The target is a TFIIB-type zinc ribbon-containing protein from the Terrabacteria group.

Target sequence: MGNITLSFTVQGDSEGYVTFECPYCGSEFKLQAGEVQSDEEPVLELFCPYCGLAKEKSAFWSKDVRDKARALAENYMIEELNKAFGKMARSINRQKSIIKMTYKPLKKVYVKELKNADTAETEFQCTCCNRRVKALYCAGASKIFCPYCGVDL

Starting minibinder sequence: NPPPPPPNANEVRVIIELPPRRFEVRPDRIIVRVGEFVVVYQIRRLGPRRIELEGEVETEVPFRLQ

All structures and outcomes here are computed predictions, not measurements, and real binding may differ.

## Candidate 1: Leu53 to His

Binder Leu53 rests against target Phe85 and Tyr103, while its backbone pairs with target Thr102 and Lys104. Against the parent (the best design so far), the swap to His is predicted to make a poorer binder. His53 keeps the backbone pairing but trades Phe85 for target Met101, and binder Tyr41 loses its hydrogen bond to Tyr103. A polar ring probably suits this greasy patch less well than leucine.

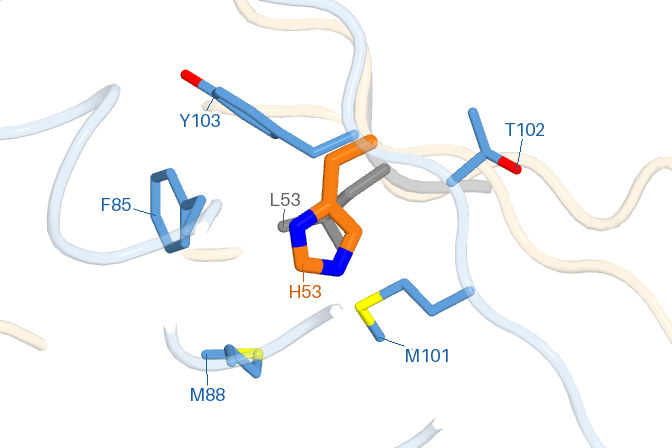
Leu53 to His near target Phe85, Met101 and Tyr103, with the old side chain gray, the new one orange and target residues blue. These views use one predicted model apiece and draw its polar contacts as dashes; the text goes by what most predictions agree on, which may be fewer bonds.

## Candidate 2: Glu52 to Gln

Binder Glu52 touches target Thr102 and forms a salt bridge with target Lys104. The modelled interaction is essentially unaffected by the swap. Uncharged Gln52 only grazes both residues, so the salt bridge appears dispensable, as solvent-exposed ion pairs often are.

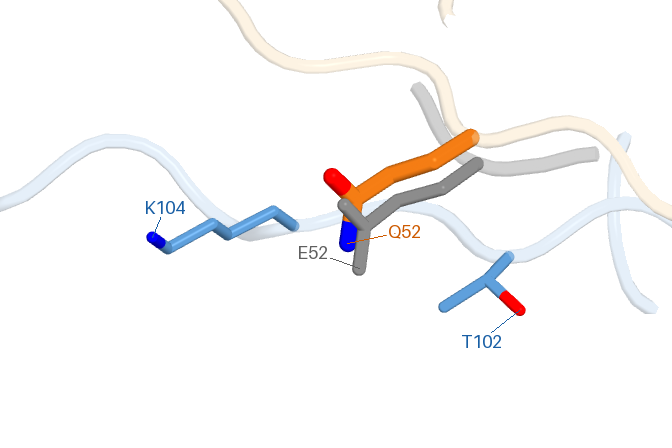
Glu52 to Gln beside target Thr102 and Lys104.

## Candidate 3: Tyr41 to Lys

Binder Tyr41 lies against target Phe85, Tyr103 and Leu106 and hydrogen-bonds to Tyr103. The predicted effect of Lys on binding is negative. Lys41 retains those partners, but binder Val39 loses target Leu106 and binder Glu54 loses its salt bridge to target Lys104. A flexible, charged chain is presumably a poor substitute for a ring among hydrophobic neighbors.

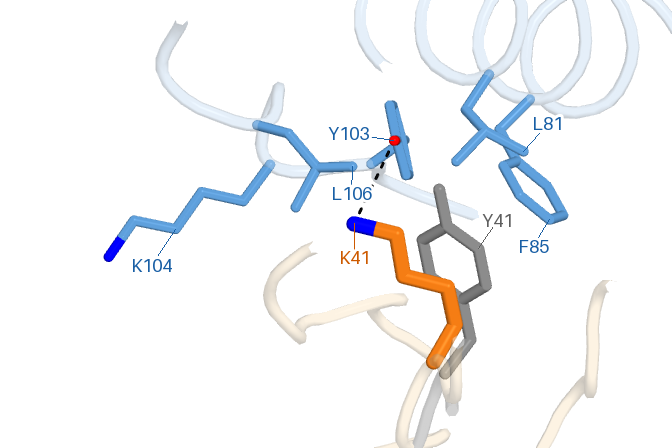
Tyr41 to Lys among target Phe85, Tyr103 and Leu106.

## Candidate 4: Val12 to Leu

Binder Val12 pairs its backbone with target Val10 and contacts target Val18, Ala33, Gln37 and Trp61. With Leu installed, the binder is expected to be about equivalent. Leu12 also reaches target Phe20 and Val36, so the pocket seems to have room for the larger residue without rewarding it.

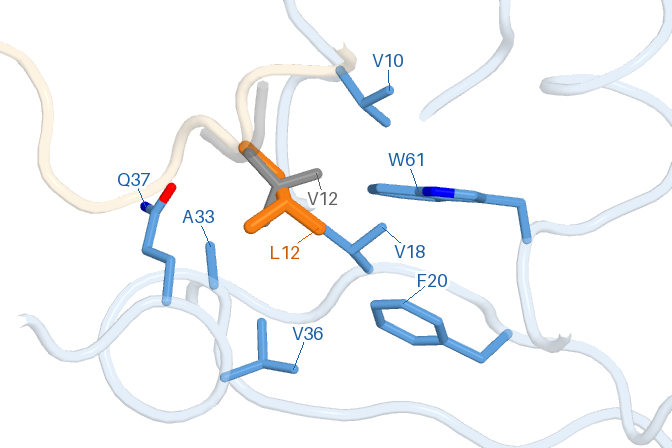
Val12 to Leu with target Val18, Phe20, Val36 and Trp61.

## Candidate 5: Asn1 to Gln, Ile16 to Val, Glu60 to Asp

In the binder, Asn1 has no lasting target contact, Ile16 touches target Leu6, Phe8 and Ala69, and Glu60 forms a salt bridge with target Arg70. The combination is classed as neutral for predicted affinity. Gln1 remains free, and Val16 keeps the same partners. Asp60 touches Arg70 without the salt bridge and sits near the like charge of target Glu74, at no evident net cost.

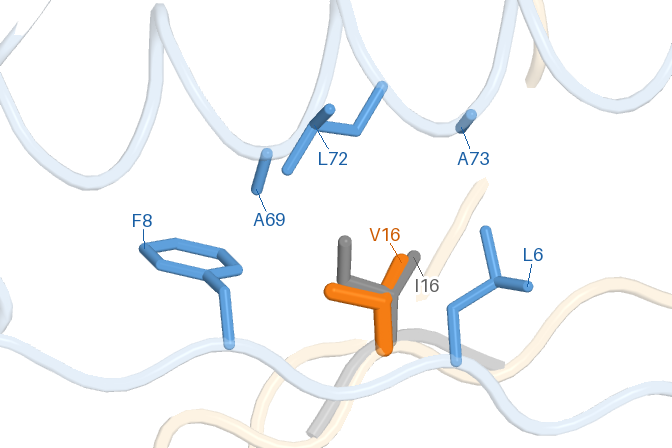
Ile16 to Val near target Leu6, Phe8 and Ala69.

## Candidate 6: Pro20 to Gly

Binder Pro20, in a loop, leans on target Met1. The swap is predicted to make the binder inferior to the parent. Gly20 merely brushes target Gly2 and Asn3, and binder Leu18 exchanges target Met77 for Leu6. Glycine probably loosens a loop that proline holds in shape.

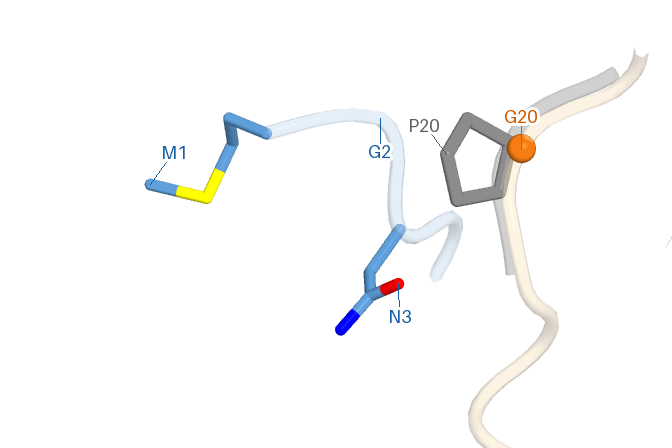
Pro20 to Gly beside target Met1, Gly2 and Asn3.

## Candidate 7: Val34 to Phe, Ile51 to Val

Binder Val34 touches target Met77, while binder Ile51 contacts target Ile99 and Met101 and pairs with the target backbone at Lys100 and Thr102. Against the parent, these swaps are predicted to make a better binder, and both are carried forward. Phe34 extends to target Leu81, and Val51 preserves the isoleucine's contacts. Greater coverage of the target's helix may help, but neither swap is tested alone.

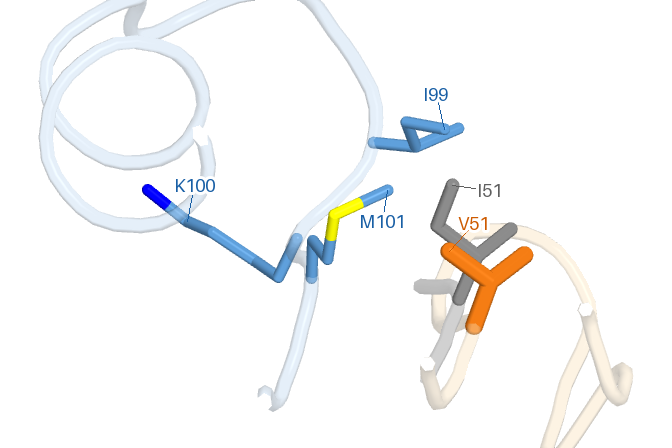
Ile51 to Val beside target Ile99, Lys100 and Met101.

## Candidate 8: Tyr41 to Trp, Gln66 to Asp

Binder Tyr41 sits among target Phe85, Tyr103 and Leu106, and binder Gln66 makes a backbone hydrogen bond with target Trp61. The modelled interaction suffers with this pair of swaps. Trp41 keeps the tyrosine's contacts and adds target Leu81, whereas Asp66 loses the bond and scarcely meets the target. Either the bulkier ring or the loosened chain end could be responsible.

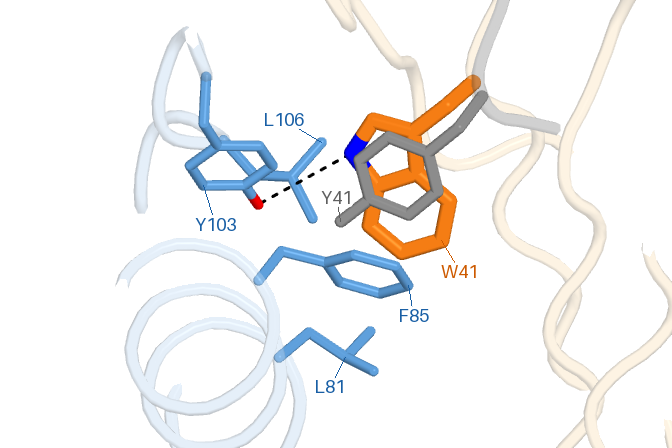
Tyr41 to Trp among target Leu81, Phe85, Tyr103 and Leu106.

## Candidate 9: Tyr41 to Leu

Binder Tyr41 combines a hydrogen bond to target Tyr103 with packing across target Phe85, Tyr103 and Leu106. The predicted effect of Leu on binding is negative. Leu41 retains only Phe85. Read alongside the lysine result, this suggests that the site needs both reach and a broad nonpolar face, which tyrosine supplies together.

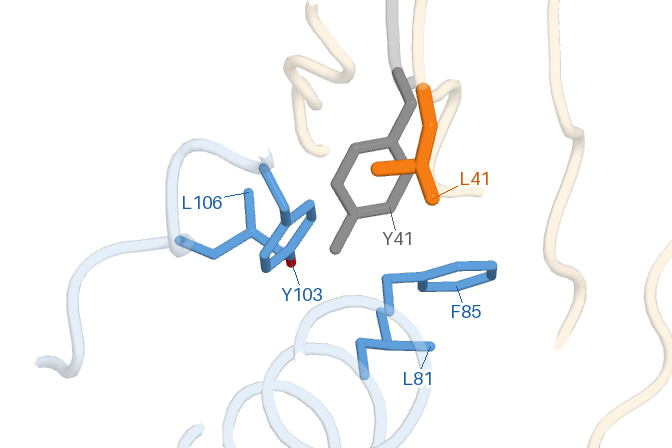
Tyr41 to Leu near target Phe85, Tyr103 and Leu106.

## Candidate 10: Asn10 to Pro, Phe23 to Ile

Binder Asn10 hydrogen-bonds to the backbone of target Gly12 and Gly16, and binder Phe23 touches target Phe85. With both swaps installed, the binder is expected to be about equivalent. Pro10 keeps the Gly12 bond and rests against Gly16, while Ile23 has no persistent target contact. The Phe23 contact may be peripheral, although the two swaps could offset each other.

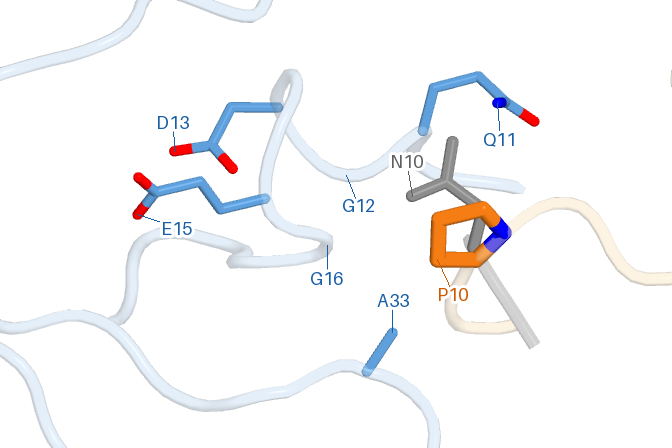
Asn10 to Pro near target Gly12 and Gly16.

## Candidate 11: Leu18 to Arg

Binder Leu18 pairs its backbone with target Ile4 and nestles among target Ile4, Leu6, Ala73 and Tyr76, with Met77 alongside. The swap is classed as strongly enhancing for predicted affinity, and this candidate becomes the parent.

Arg18 itself contacts only Ile4, but the pose changes: the binder's first strand slides by two residues along its target partner. Binder Asn8 takes over from Asn10 opposite target Gly12, Asn10 replaces Val12 opposite target Val10, and Ile16 now pairs with Ile4. A charged side chain probably resists burial in the leucine's pocket, favoring a new alignment that fits better overall.

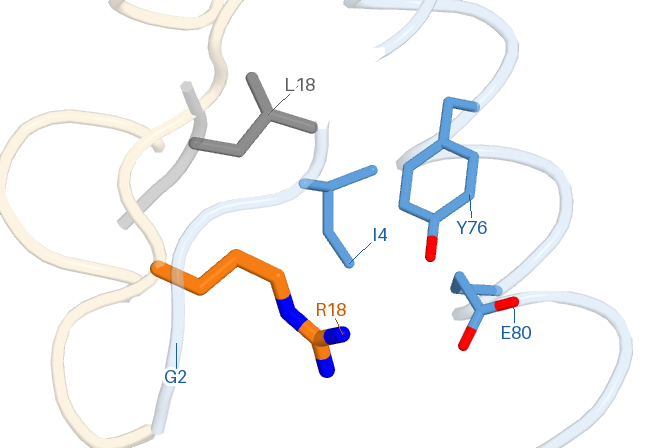
Leu18 to Arg near target Ile4, Tyr76 and Glu80, with the old binder laid onto the new pose.

## Candidate 12: Ile16 to Val

In the shifted pose, binder Ile16 contacts target Leu6, Ala73 and Tyr76. Val is predicted to leave binding on par with the parent. Val16 keeps the backbone pairing and touches target Ile4 and Ala73, while binder Arg18 gains a hydrogen bond to Tyr76. Either branched hydrophobic residue seems adequate here.

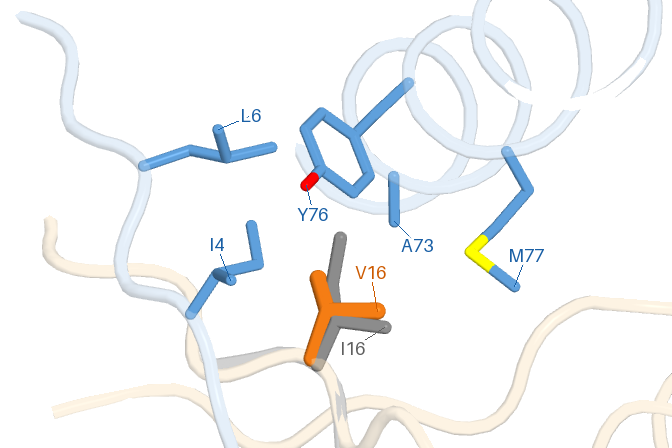
Ile16 to Val among target Ile4, Leu6, Ala73 and Tyr76.

## Candidate 13: Asn10 to Val, Ile16 to Val

Binder Asn10 now hydrogen-bonds to target Ala33 and Gln37 and touches target Trp61, while binder Ile16 meets target Leu6, Ala73 and Tyr76. Against the parent, the swaps are predicted to leave binding about unchanged. Binder Val10 gives up those hydrogen bonds but adds contact with target Val10 and Val18, and binder Val16 touches target Ile4, Leu6, Ala73 and Met77. Nonpolar contact may compensate for the lost bonds.

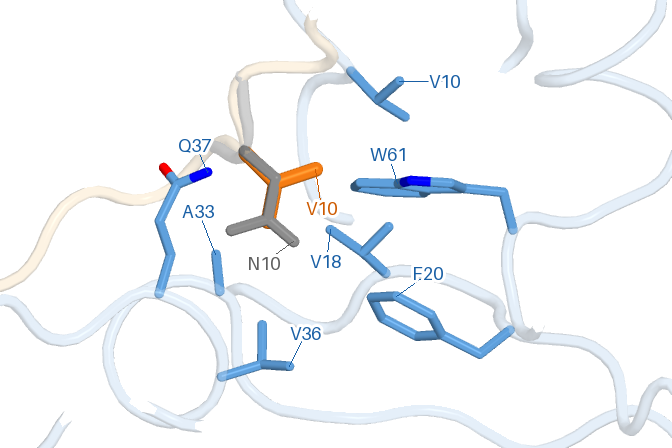
Asn10 to Val among target Val10, Val18, Ala33, Gln37 and Trp61.

## Candidate 14: Arg13 to Met, Arg18 to Gln, Val39 to Glu

In the binder, Arg13 touches target Thr5, Arg18 touches target Ile4, and Val39 lies against target Leu81 and Leu106. The modelled interaction suffers greatly. The first strand slips back to its original alignment, with Met13 at target Ser7 and Gln18 paired with Ile4. Glu39 loses both leucines and only skims target Met77. Losing the shifted pose and bringing a charge to a hydrophobic patch are both plausible causes, and this candidate cannot separate them.

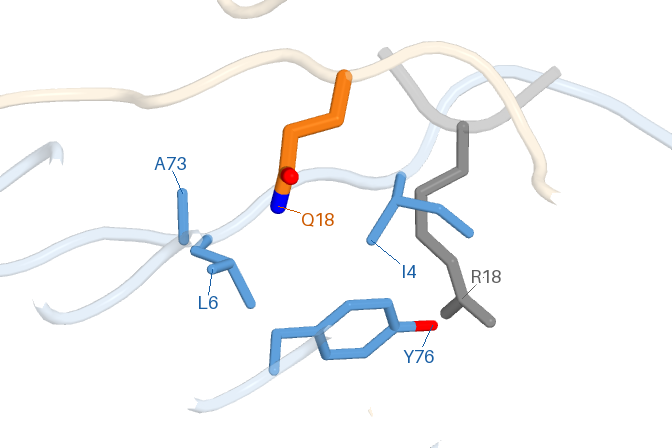
Arg18 to Gln near target Ile4 and Ala73, with the old binder laid onto the new pose.

## Candidate 15: Asn10 to Val

Here binder Asn10, which bonds to target Ala33 and Gln37 beside Trp61, is swapped alone. The predicted effect on binding is neutral. The valine keeps the backbone pairing with target Val10 and fills the pocket lined by target Val18, Ala33, Gln37 and Trp61. This partly polar site appears to accept hydrogen bonding or hydrophobic filling about equally.

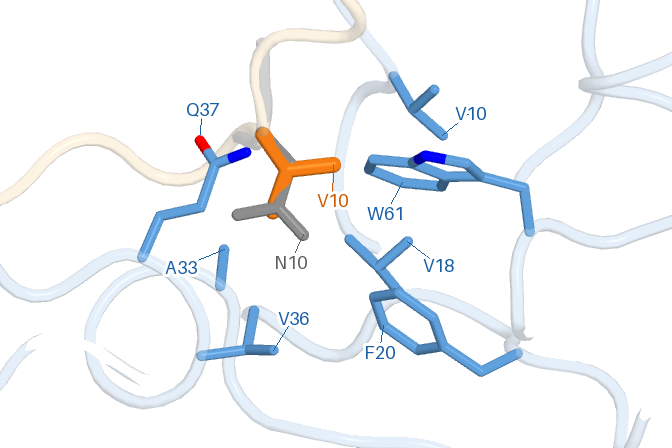
Asn10 to Val with target Val18, Ala33, Gln37 and Trp61.

## Candidate 16: Ile16 to Val, Phe34 to Val, Val61 to Pro

Binder Ile16 contacts target Leu6, Ala73 and Tyr76; binder Phe34 covers target Met77 and Leu81; and binder Val61 meets target Ala73, Glu74 and Met77. With all three swaps installed, the binder is expected to be superior, and it becomes the parent.

Val16 touches target Ile4, Ala73 and Met77, Val34 retains only Met77, and Pro61 keeps the valine's partners. Binder Arg18 now lies along Tyr76 and hydrogen-bonds to the backbone of target Gly2. Proline may stiffen its loop, but the gain cannot be assigned to one swap. Val16 alone is neutral, which points to the other swaps or to the combination.

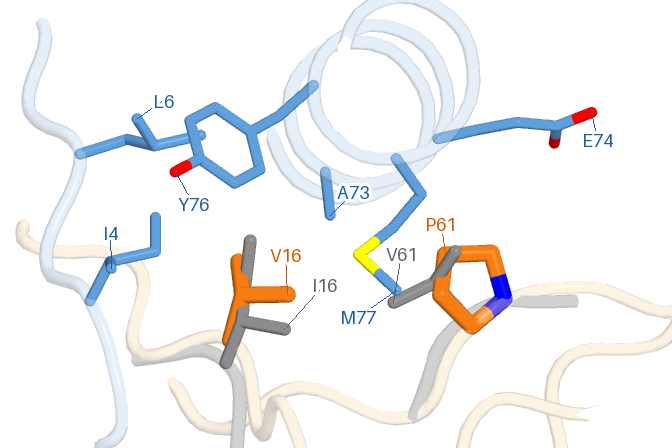
Ile16 to Val and Val61 to Pro near target Ile4, Ala73, Glu74 and Met77.

## Candidate 17: Val16 to Ala, Leu53 to Tyr

Binder Val16 contacts target Ile4, Ala73 and Met77, and binder Leu53 contacts target Phe85, Met101 and Tyr103. The pair of swaps is classed as strongly reducing for predicted affinity. The pose shifts, Ala16 keeps only its backbone pairing, and Tyr53 loses Tyr103. Binder Arg18 also loses its hold on target Gly2 and Tyr76 and its salt bridge to Glu80. An underfilled pocket at 16, a bulky polar ring at 53, or both may be responsible.

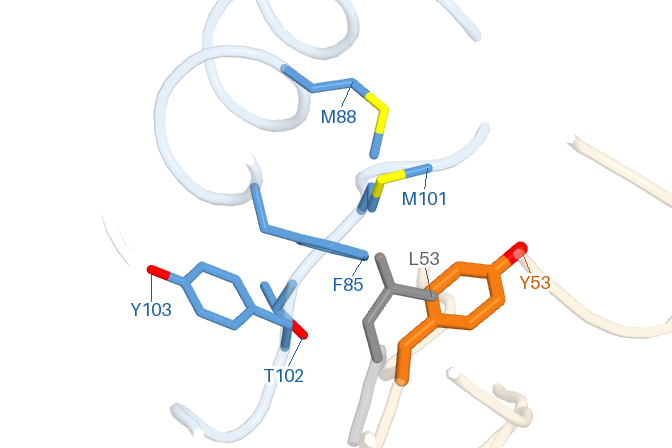
Leu53 to Tyr near target Phe85, Met101 and Tyr103.

## What the target wants

The best design overall is candidate 16, predicted to bind far better than the start through a confidently modelled interface. Its net swaps are Ile16 to Val, Leu18 to Arg, Ile51 to Val and Val61 to Pro.

Final sequence: NPPPPPPNANEVRVIVERPPRRFEVRPDRIIVRVGEFVVVYQIRRLGPRRVELEGEVETEPPFRLQ

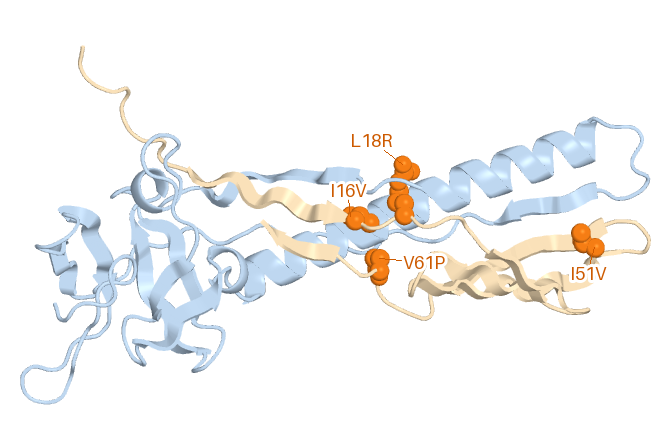
The final complex, with the target pale blue, the binder pale orange and side chains that differ from the start as orange spheres.

The predictions favor a binder that pairs with two target strands, Ile4 to Val10 and Lys100 to Lys104, and covers the helical surface with hydrophobic side chains. Arg at binder position 18 gives the clearest single gain, apparently by realigning the first strand, and ends up beside target Tyr76 and Glu80. In that alignment, binder Val12 and Val14 meet target Phe8, position 16 takes Val or Ile, and position 10 takes Asn or Val.

Around target Leu81, Phe85, Tyr103 and Leu106, the models favor binder Val39, Tyr41 and Leu53. Binder Val51 and Pro61 belong to improved combinations, while the salt bridge from position 52 looks optional.

The predictions argue against Lys or Leu at binder position 41, His at 53 and, in the original pose, Gly at 20. Ala16, Gln18, Glu39, Trp41 and Tyr53 also warrant caution, though each appears only alongside other swaps. Extra contacts alone do not ensure better predicted binding.